User: Which surface of this bacterial GIY-YIG domain-containing protein does the antibody Fv cover?

Target: MTFAHAFLMRQGYVYILTSKRNGTLYTGVTSDLSHRLYEHQNNRTPGFTTRYGVKTLVWFETYDLVTDAIAREKTIKNWPRAWKIKLIEDLNPAWDDIAHFLL

Starting design: VH: QVQLVQSGAEVKKPGASVKVSCKASGYTFTDFYINWMRQAPGQGLEWMGWIDAGNGKATYADKFQGRVTFTLDTSISTAYMELSRLRSDDTAVYYCARSPRSIDLLQYWGQGTLVTVSS VL: DVVMTQSPLSLPVTLGQPASISCRSSQSLVDESGKNLLHWYLQKPGQSPQLLIYLASYLNSGVPDRFSGSGSGTDFTLKISRVEAEDVGVYYCMQNLQKPYTFGQGTKLEIK

Backbone model:
């Protein structure tokens, strides 16, 4: 595997944060979900999640290529809220914080 | 309720092919992977690969590359595993299982399909 | 391929007594985030496998707390504090760090 091929094979994560069960939702994408989550949970990211206290990881997907995660994130971000809720609940019907158990 | 229901038992001769179905219900089929495993009589479990039900991209374990094909019919929430050029050592119970794109946890399994290959 | 080795392969246990099953991998199962991608399944007689423990130590929903998992890297242990009749079956460890995903050979737990 060449350096260029290994770089292109970097994983991406698309994720949904919530403020509470059926609360305010935030859709994001990152190459390092653990670090991004630390930033959200410690209010280190200015903007929406800090303003509305949206910190709990309730859903994510891992992609082999970060570019696929970005495309998925753009799609999900524009979904109706009901579709995002079904996406969450198909995986995580209890809306548990899955950062602790699944990462 | 998440449920995976597989097709019935099959008896095949060496050299034939078999196609096992796995019908999903209780969730959005296209948001998950379907994994395939097999278990020879009295033996352990062997992972055969998976298919992304959303985009149809399949990954096969090297041992089965070239003999196994995973396909989908998303209109009926069904995954298929086809194994060709069957040998007697392909006799096994074949399982499908759902996993999320987050962590490949095989939490929900089908009931299994016995495939017997005998001359 | 990552080789998963279980011991013992046969485990007769007296009802109410503890049981312990070992799983060893041929290479580390720790991912980039520090999680151990090692999971435990139970296959009861005549049934499909069921997930018991994920990420080495987390109990799946509905699994009794007499089950526990521990370990890191290459060495993992499943323990049952008091074996009950419904615990009979074959226990498998499984890794999903590297494809192909691989299972241990299984440990058959029986009541003696």
């Amino acid at each position: 595997m060449t350096f260029a091929h290994a770089f292109l094979m970097r994983q991406g994560y698309v994720y949904i944060l919530t403020s509470k069960r059926n609360g305010t939702l935030y859709t994001g994408v990152t190459s390092d979900l653990s670090h991004r989550l630390y930033e959200h949970q410690n209010n280190r990211t200015p903007g929406f999640t800090t303003r509305y206290g949206v910190k709990t990881l309730v859903w994510f997907e891992t992609y082999d290529l970060v570019t696929d995660a970005i495309a998925r994130e753009k799609t999900i971000k524009n979904w109706p809220r009901a579709w995002k809720i079904k996406l969450i609940e198909d995986l995580n019907p209890a809306w548990d914080d899955i950062a602790h158990f699944l990462l | 309720q998440v449920q995976l229901v597989q097709s019935g038992a099959e008896v095949k001769k060496p050299g034939a092919s078999v196609k096992v179905s796995c019908k999903a219900s209780g969730y959005t089929f296209t948001d998950f992977y379907i994994n395939w495993m097999r278990q020879a009589p009295g033996q352990g479990l062997e992972w055969m690969g998976w298919i992304d039900a959303g985009n149809g991209k399949a990954t096969y374990a090297d041992k089965f590359q070239g003999r196994v094909t995973f396909t989908l019919d998303t209109s009926i929430s069904t995954a298929y595993m086809e194994l060709s050029r069957l040998r007697s050592d392909d006799t096994a119970v074949y399982y499908c299982a759902r996993s999320p794109r987050s962590i490949d946890l095989l939490q929900y399994w089908g009931q299994g399909t016995l495939v017997t290959v005998s001359s | 391929d990552v080789v998963m080795t279980q011991s013992p392969l046969s485990l007769p246990v007296t009802l109410g007594q503890p049981a312990s099953i070992s799983c060893r991998s041929s290479q580390s199962l720790v991912d980039e985030s520090g999680k151990n991608l090692l999971h435990w399944y139970l296959q009861k007689p005549g049934q499909s496998p069921q997930l018991l423990i994920y990420l080495a130590s987390y109990l799946n929903s509905g699994v009794p707390d007499r089950f526990s998992g521990s370990g890191s890297g290459t060495d993992f242990t499943l323990k049952i504090s008091r074996v009950e009749a419904e615990d009979v079956g074959v226990y498998y460890c499984m890794q999903n760090l590297q494809k192909p995903y691989t299972f241990g050979q299984g440990t058959k737990l029986e009541i003696k």

Model: VH lies across the target's strand residues F60, E61 and T62 and its helical residues R72, L87, D90 and L91. VL covers the target's C-terminal end, around H100, F101 and L103. The surface thus mixes hydrophobic patches with charged groups.

All structures and binding outcomes here are computed predictions, not measurements. Numbering runs sequentially along each chain, without an antibody scheme. Each step is compared with the reference, the best design so far.

User: What happens with R to T at position 101 of VH?

Model: Predicted affinity falls sharply. In the reference, this CDR-H3 arginine lies against target E61 and forms a salt bridge with it, while its backbone hydrogen-bonds to that of target T62. It also sits near the like-charged target R72. The variant cannot be placed reliably, so its contacts are unknown, but a short, branched threonine may fit poorly along the strand.

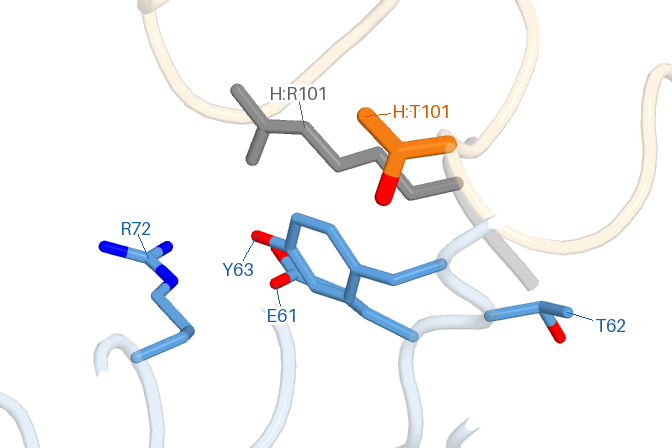
R to T at VH position 101 is overlaid on the reference pose, with the old side chain gray, the new one orange, and target E61, T62, Y63 and R72 blue. Only one of the repeated predictions is pictured each time, with dashes for its possible hydrogen bonds; the discussion ignores those that don't recur across predictions.

User: And Y to H at position 27 of VH, with K to L at position 35 of VL?

Model: The pair ranks far lower. VH Y27 rests against target D90 and VL K35 against target L103, and no dependable binding geometry emerges once both are replaced. Either the smaller ring or the lost charge could be responsible.

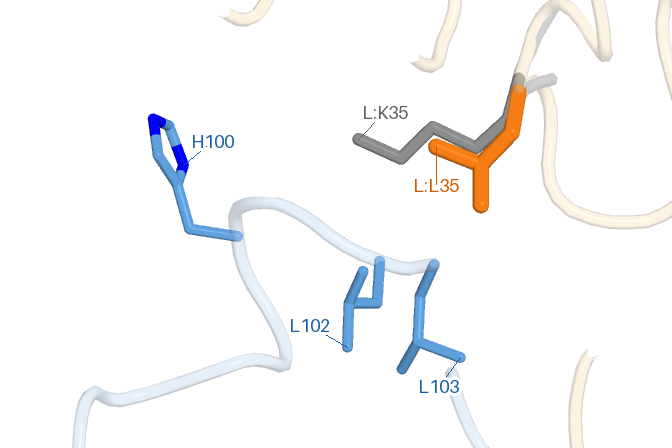
K to L at VL position 35 is overlaid on the reference pose near target H100, L102 and L103.

User: What about Y to L at position 54 of VL?

Model: It scores below the reference. This framework tyrosine sits against target F101. The variant's placement is uncertain, but since leucine is also hydrophobic, the loss suggests that the flat ring or its hydroxyl matters.

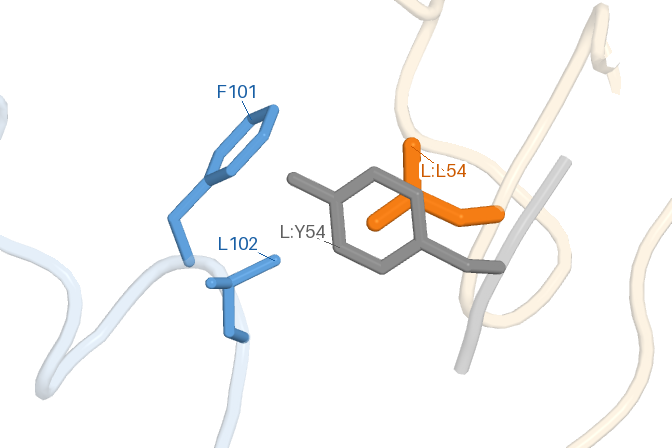
Y to L at VL position 54 appears with target F101 and L102.

User: How does VL take S to N at position 33 plus L to D at position 55?

Model: Predicted affinity decreases greatly. VL S33 only grazes target L103, whereas VL L55 presses against target F101. A carboxylate beside that ring would be costly to bury, which is a plausible cause, though the substitutions are not separated and the new contacts are unresolved.

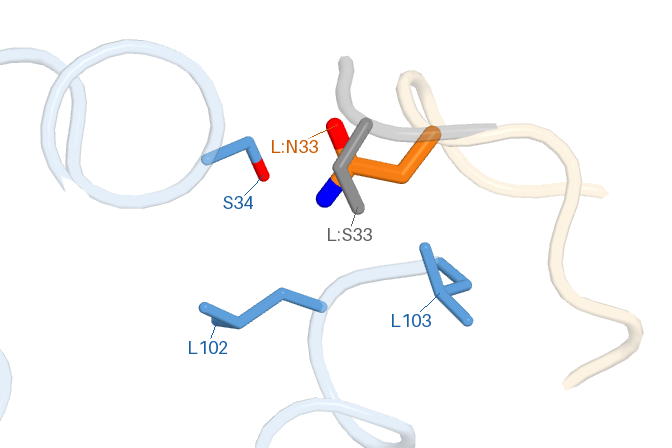
S to N at VL position 33 appears with target S34, L102 and L103.

User: Suppose R to T at position 101 of VH comes with L to I at position 55 of VL?

Model: This scores far below the reference, with no trustworthy model of the complex. The original residues meet target E61, T62 and F101. Threonine alone already carries a large penalty, so isoleucine's own effect cannot be read, beyond its failure to compensate.

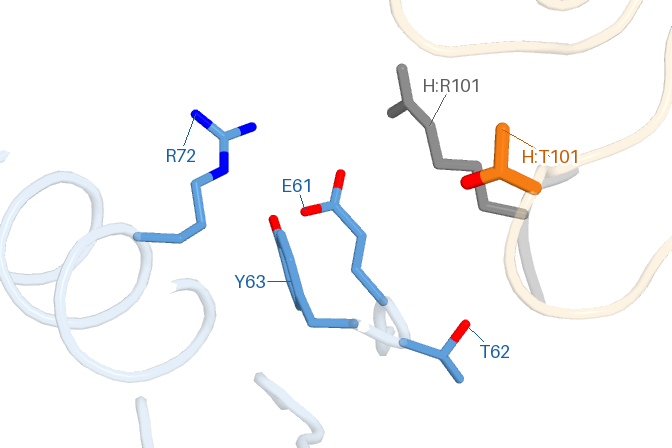
R to T at VH position 101 is drawn with target E61, T62, Y63 and R72.

User: What does S to L at position 102 of VH do?

Model: It is predicted to impair binding severely. The serine nestles against target F60. Leucine might seem a natural partner for phenylalanine, but the variant finds no convincing fit, perhaps because there is room for only a small side chain.

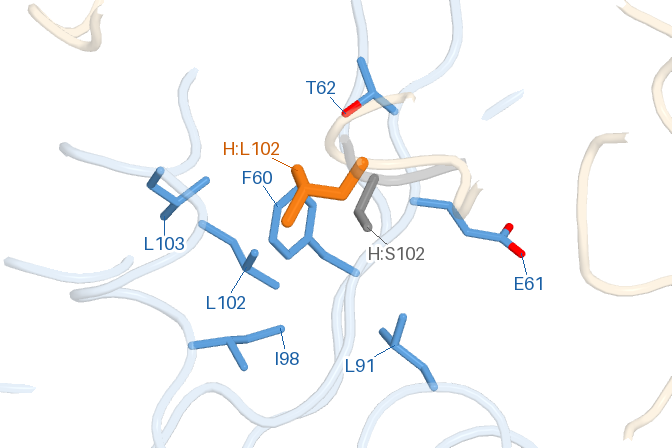
S to L at VH position 102 is overlaid on the reference pose among target residues including F60, T62 and L91.

User: And R to L at position 98 of VH, with K to R at position 35 of VL?

Model: Predicted affinity falls steeply. VH R98 lightly brushes target D90, and VL K35 lies against target L103. One substitution removes a positive charge near an acid, and the other enlarges a charged tip. Without a reliable structure, neither can be singled out.

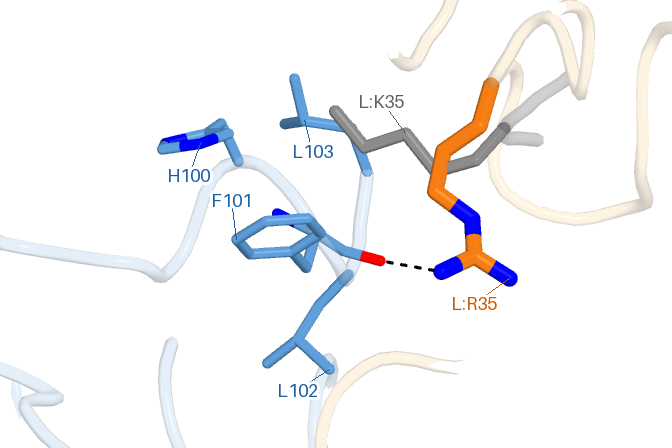
K to R at VL position 35 appears with target H100, F101, L102 and L103.

User: What about D to G at position 31 of VH and E to S at position 32 of VL?

Model: The variant ranks about level, and the starting design remains the reference. VH D31 forms a salt bridge with target R72 and touches L87, but sits near the like-charged D90. Glycine merely grazes target E61. VH R101 also loses both its salt bridge to target E61 and its proximity to R72, so lost attractions and relieved repulsions may cancel. VL position 32 makes no lasting contact either way.

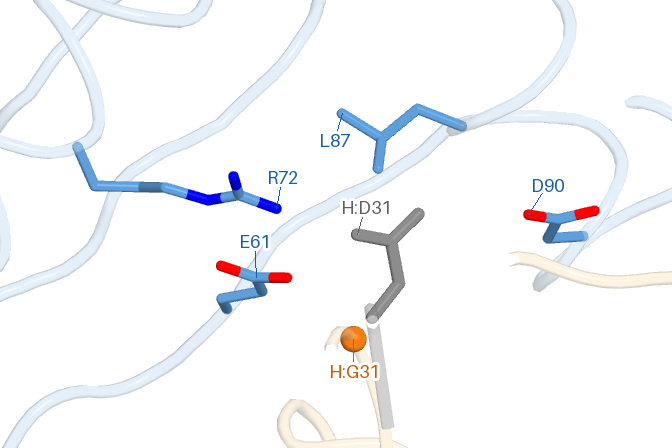
D to G at VH position 31 appears with target E61, R72, L87 and D90.

User: What does I to H at position 103 of VH do?

Model: Predicted affinity rises sharply, and this variant becomes the reference. The isoleucine has no stable contact, whereas histidine settles against target F101. VL K35 also gains a hydrogen bond to the backbone of target H100. The substitution may therefore help both chains seat against the target's C-terminal end.

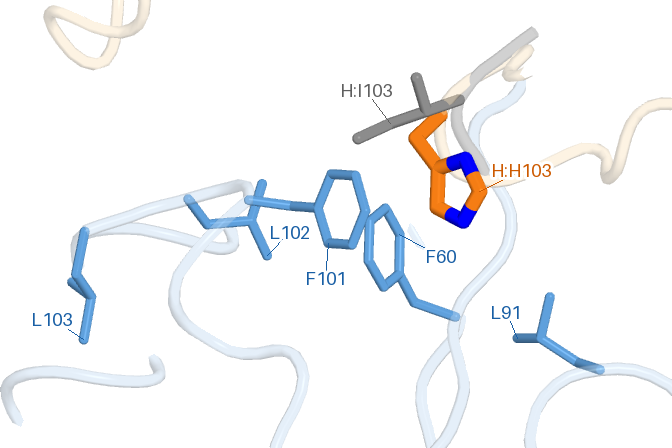
I to H at VH position 103 appears with target residues including F60, L91 and F101.

User: On that background, how does R to L at position 98 of VH fare alone?

Model: It ranks far lower. In this reference, the arginine donates a hydrogen bond to the backbone of target D90. A leucine side chain cannot do so, which probably contributes, although the variant's own geometry is uncertain.

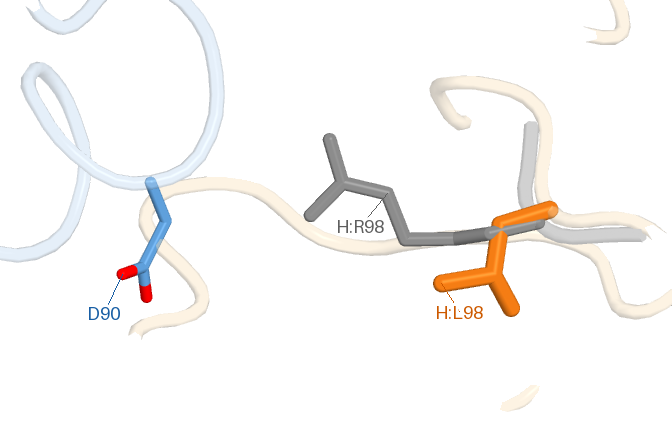
R to L at VH position 98 is overlaid on the reference pose beside target D90.

User: And Y to R at position 54 of VL?

Model: Predicted affinity decreases steeply. The tyrosine now hydrogen-bonds to target H100 as well as lying against F101, and arginine yields no credible arrangement. With both leucine and arginine ranking lower, the site seems to favor an aromatic ring with a polar tip.

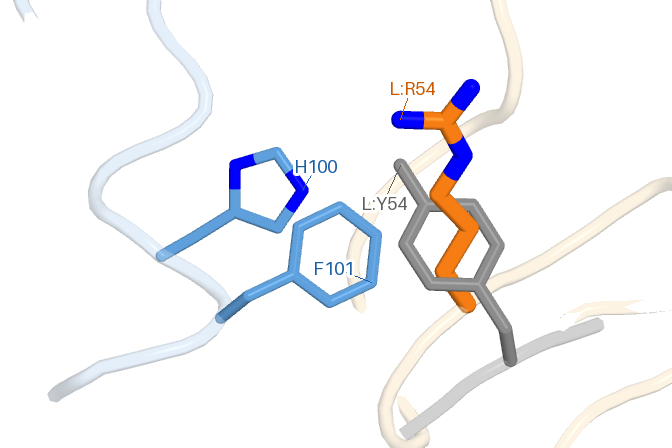
Y to R at VL position 54 appears with target H100 and F101.

User: What about P to G at position 100 of VH, with L to N at position 55 of VL?

Model: Together they are predicted to impair binding greatly. VH P100 contacts target L91, and VL L55 contacts target H100 and F101. The new contacts cannot be assigned. Glycine may loosen CDR-H3, while asparagine makes a hydrophobic spot polar, and either could explain the loss.

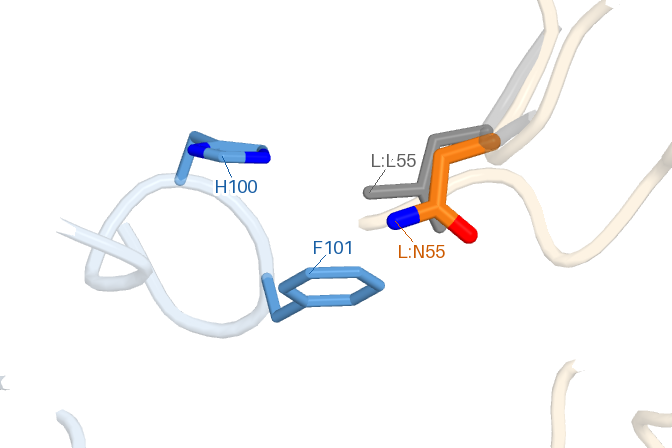
L to N at VL position 55 is overlaid on the reference pose beside target H100 and F101.

User: How about F to Y at position 32 of VH, with S to F at position 33 of VL?

Model: The pair scores above the reference, and both are carried forward. VH F32 rests on target D90. Tyrosine lies against both D90 and L91 and hydrogen-bonds to their backbones, as its added hydroxyl allows. VL position 33 trades a hydrogen bond to target S34 for packing against S34 and L102. Both changes look useful, but their shares are unknown.

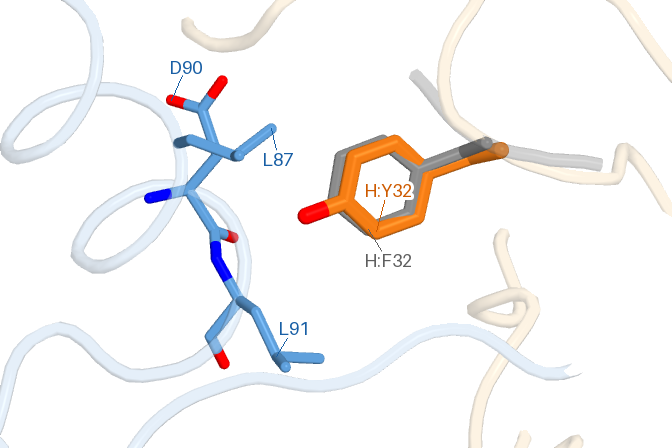
F to Y at VH position 32 appears with target L87, D90 and L91.

User: What happens with K to V at position 35 of VL?

Model: Predicted affinity falls a long way. The lysine here hydrogen-bonds to the backbones of target H100 and L103 and runs alongside F101 and L103. The variant has no well-defined placement, plausibly because valine lacks both the reach and the amino group.

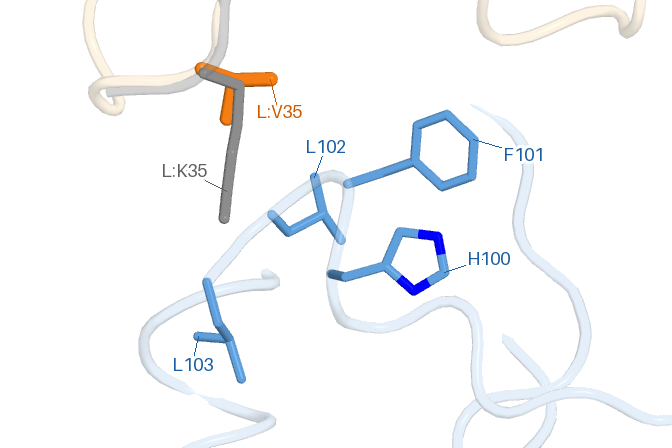
K to V at VL position 35 is overlaid on the reference pose near target H100, F101, L102 and L103.

User: And D to Y at position 104 of VH, with Y to W at position 58 of VL?

Model: They are predicted to improve binding, and both join the reference. VH D104 has no persistent contact, and tyrosine only skims target T62. At VL position 58, either ring leans on target H100. A broader ring or the removal of a charge might help, but the contacts do not clearly explain the gain.

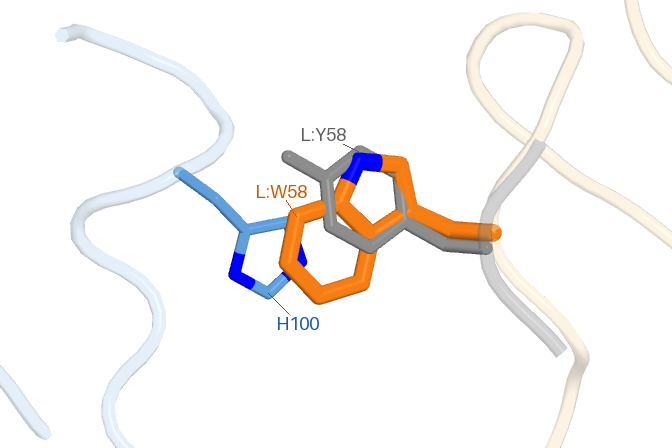
Y to W at VL position 58 appears with target H100.

User: What about H to T at position 103 of VH, with W to Y at position 58 of VL?

Model: Predicted affinity is essentially unchanged, so the reference keeps VH H103 and VL W58. Threonine preserves the contact with target F101, and tyrosine the one with target H100. Unless opposing effects cancel, VH position 103 does not need a ring, and tryptophan offers little over tyrosine.

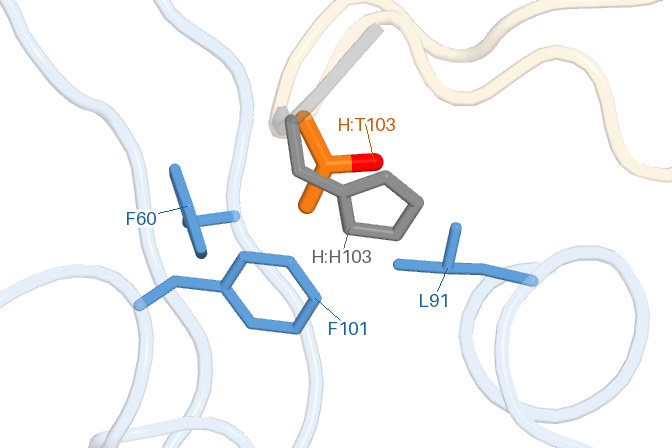
H to T at VH position 103 appears with target F60, L91 and F101.

User: What does L to Q at position 37 of VL do?

Model: It ranks about the same, and leucine stays. Neither side chain at this CDR-L1 position consistently touches the target, which fits the lack of effect.

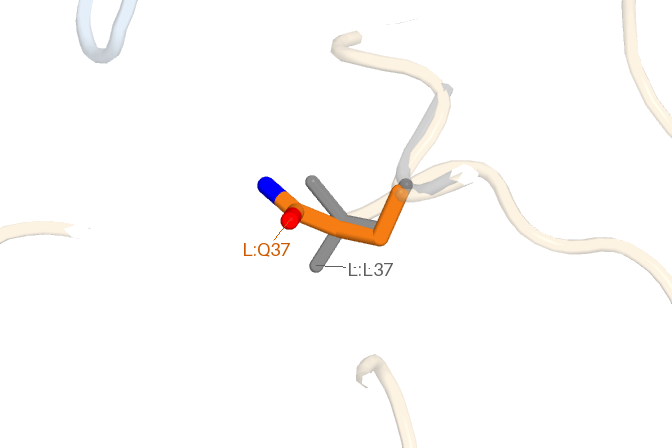
L to Q at VL position 37 is shown, with no target residue near enough to draw.

User: Which design ranks highest overall, and what does this target want from a binder?

Model: The best carries VH Y32, H103 and Y104 with VL F33 and W58. It ranks far above the start, and its interface is modelled with confidence.

Its sequence: VH: QVQLVQSGAEVKKPGASVKVSCKASGYTFTDYYINWMRQAPGQGLEWMGWIDAGNGKATYADKFQGRVTFTLDTSISTAYMELSRLRSDDTAVYYCARSPRSHYLLQYWGQGTLVTVSS VL: DVVMTQSPLSLPVTLGQPASISCRSSQSLVDEFGKNLLHWYLQKPGQSPQLLIYLASWLNSGVPDRFSGSGSGTDFTLKISRVEAEDVGVYYCMQNLQKPYTFGQGTKLEIK

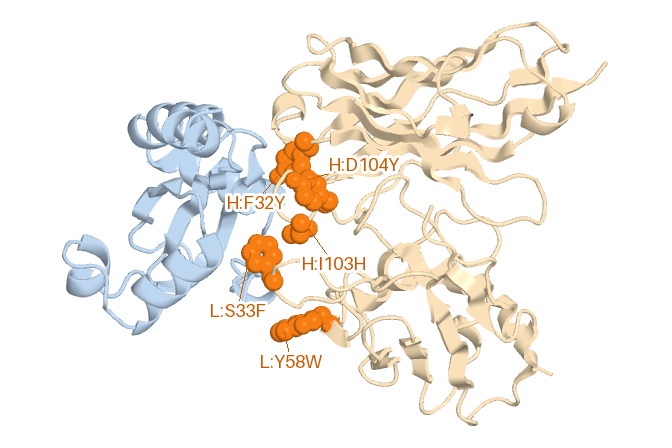
The whole final complex shows the target in pale blue and the binder in pale orange, with side chains that differ from the start as orange spheres.

The predictions favor a binder that surrounds target H100 and F101. That means tyrosine at VL 54, probably leucine at VL 55, an aromatic ring at VL 58, and a residue at VH 103 that reaches F101, as histidine and threonine do. VL K35 supplies a long hydrogen-bond donor for the neighboring target backbone, and VL F33 covers target S34 and L102.

Around target D90 and L91, they favor side chains that hydrogen-bond to the backbone, VH R98 and Y32, accompanied by hydrogen bonding from VH T28 and packing from VH Y27 and P100. Along the target strand, they favor the long VH R101 beside the small VH S102.

The changes to avoid are added bulk at VH 102, shorter uncharged residues at VH 98, VH 101 or VL 35, and loss of the ring at VL 54. Polar residues at VL 55 also look risky, though they appear only in paired substitutions. VH 31, VL 32 and VL 37 seem more tolerant.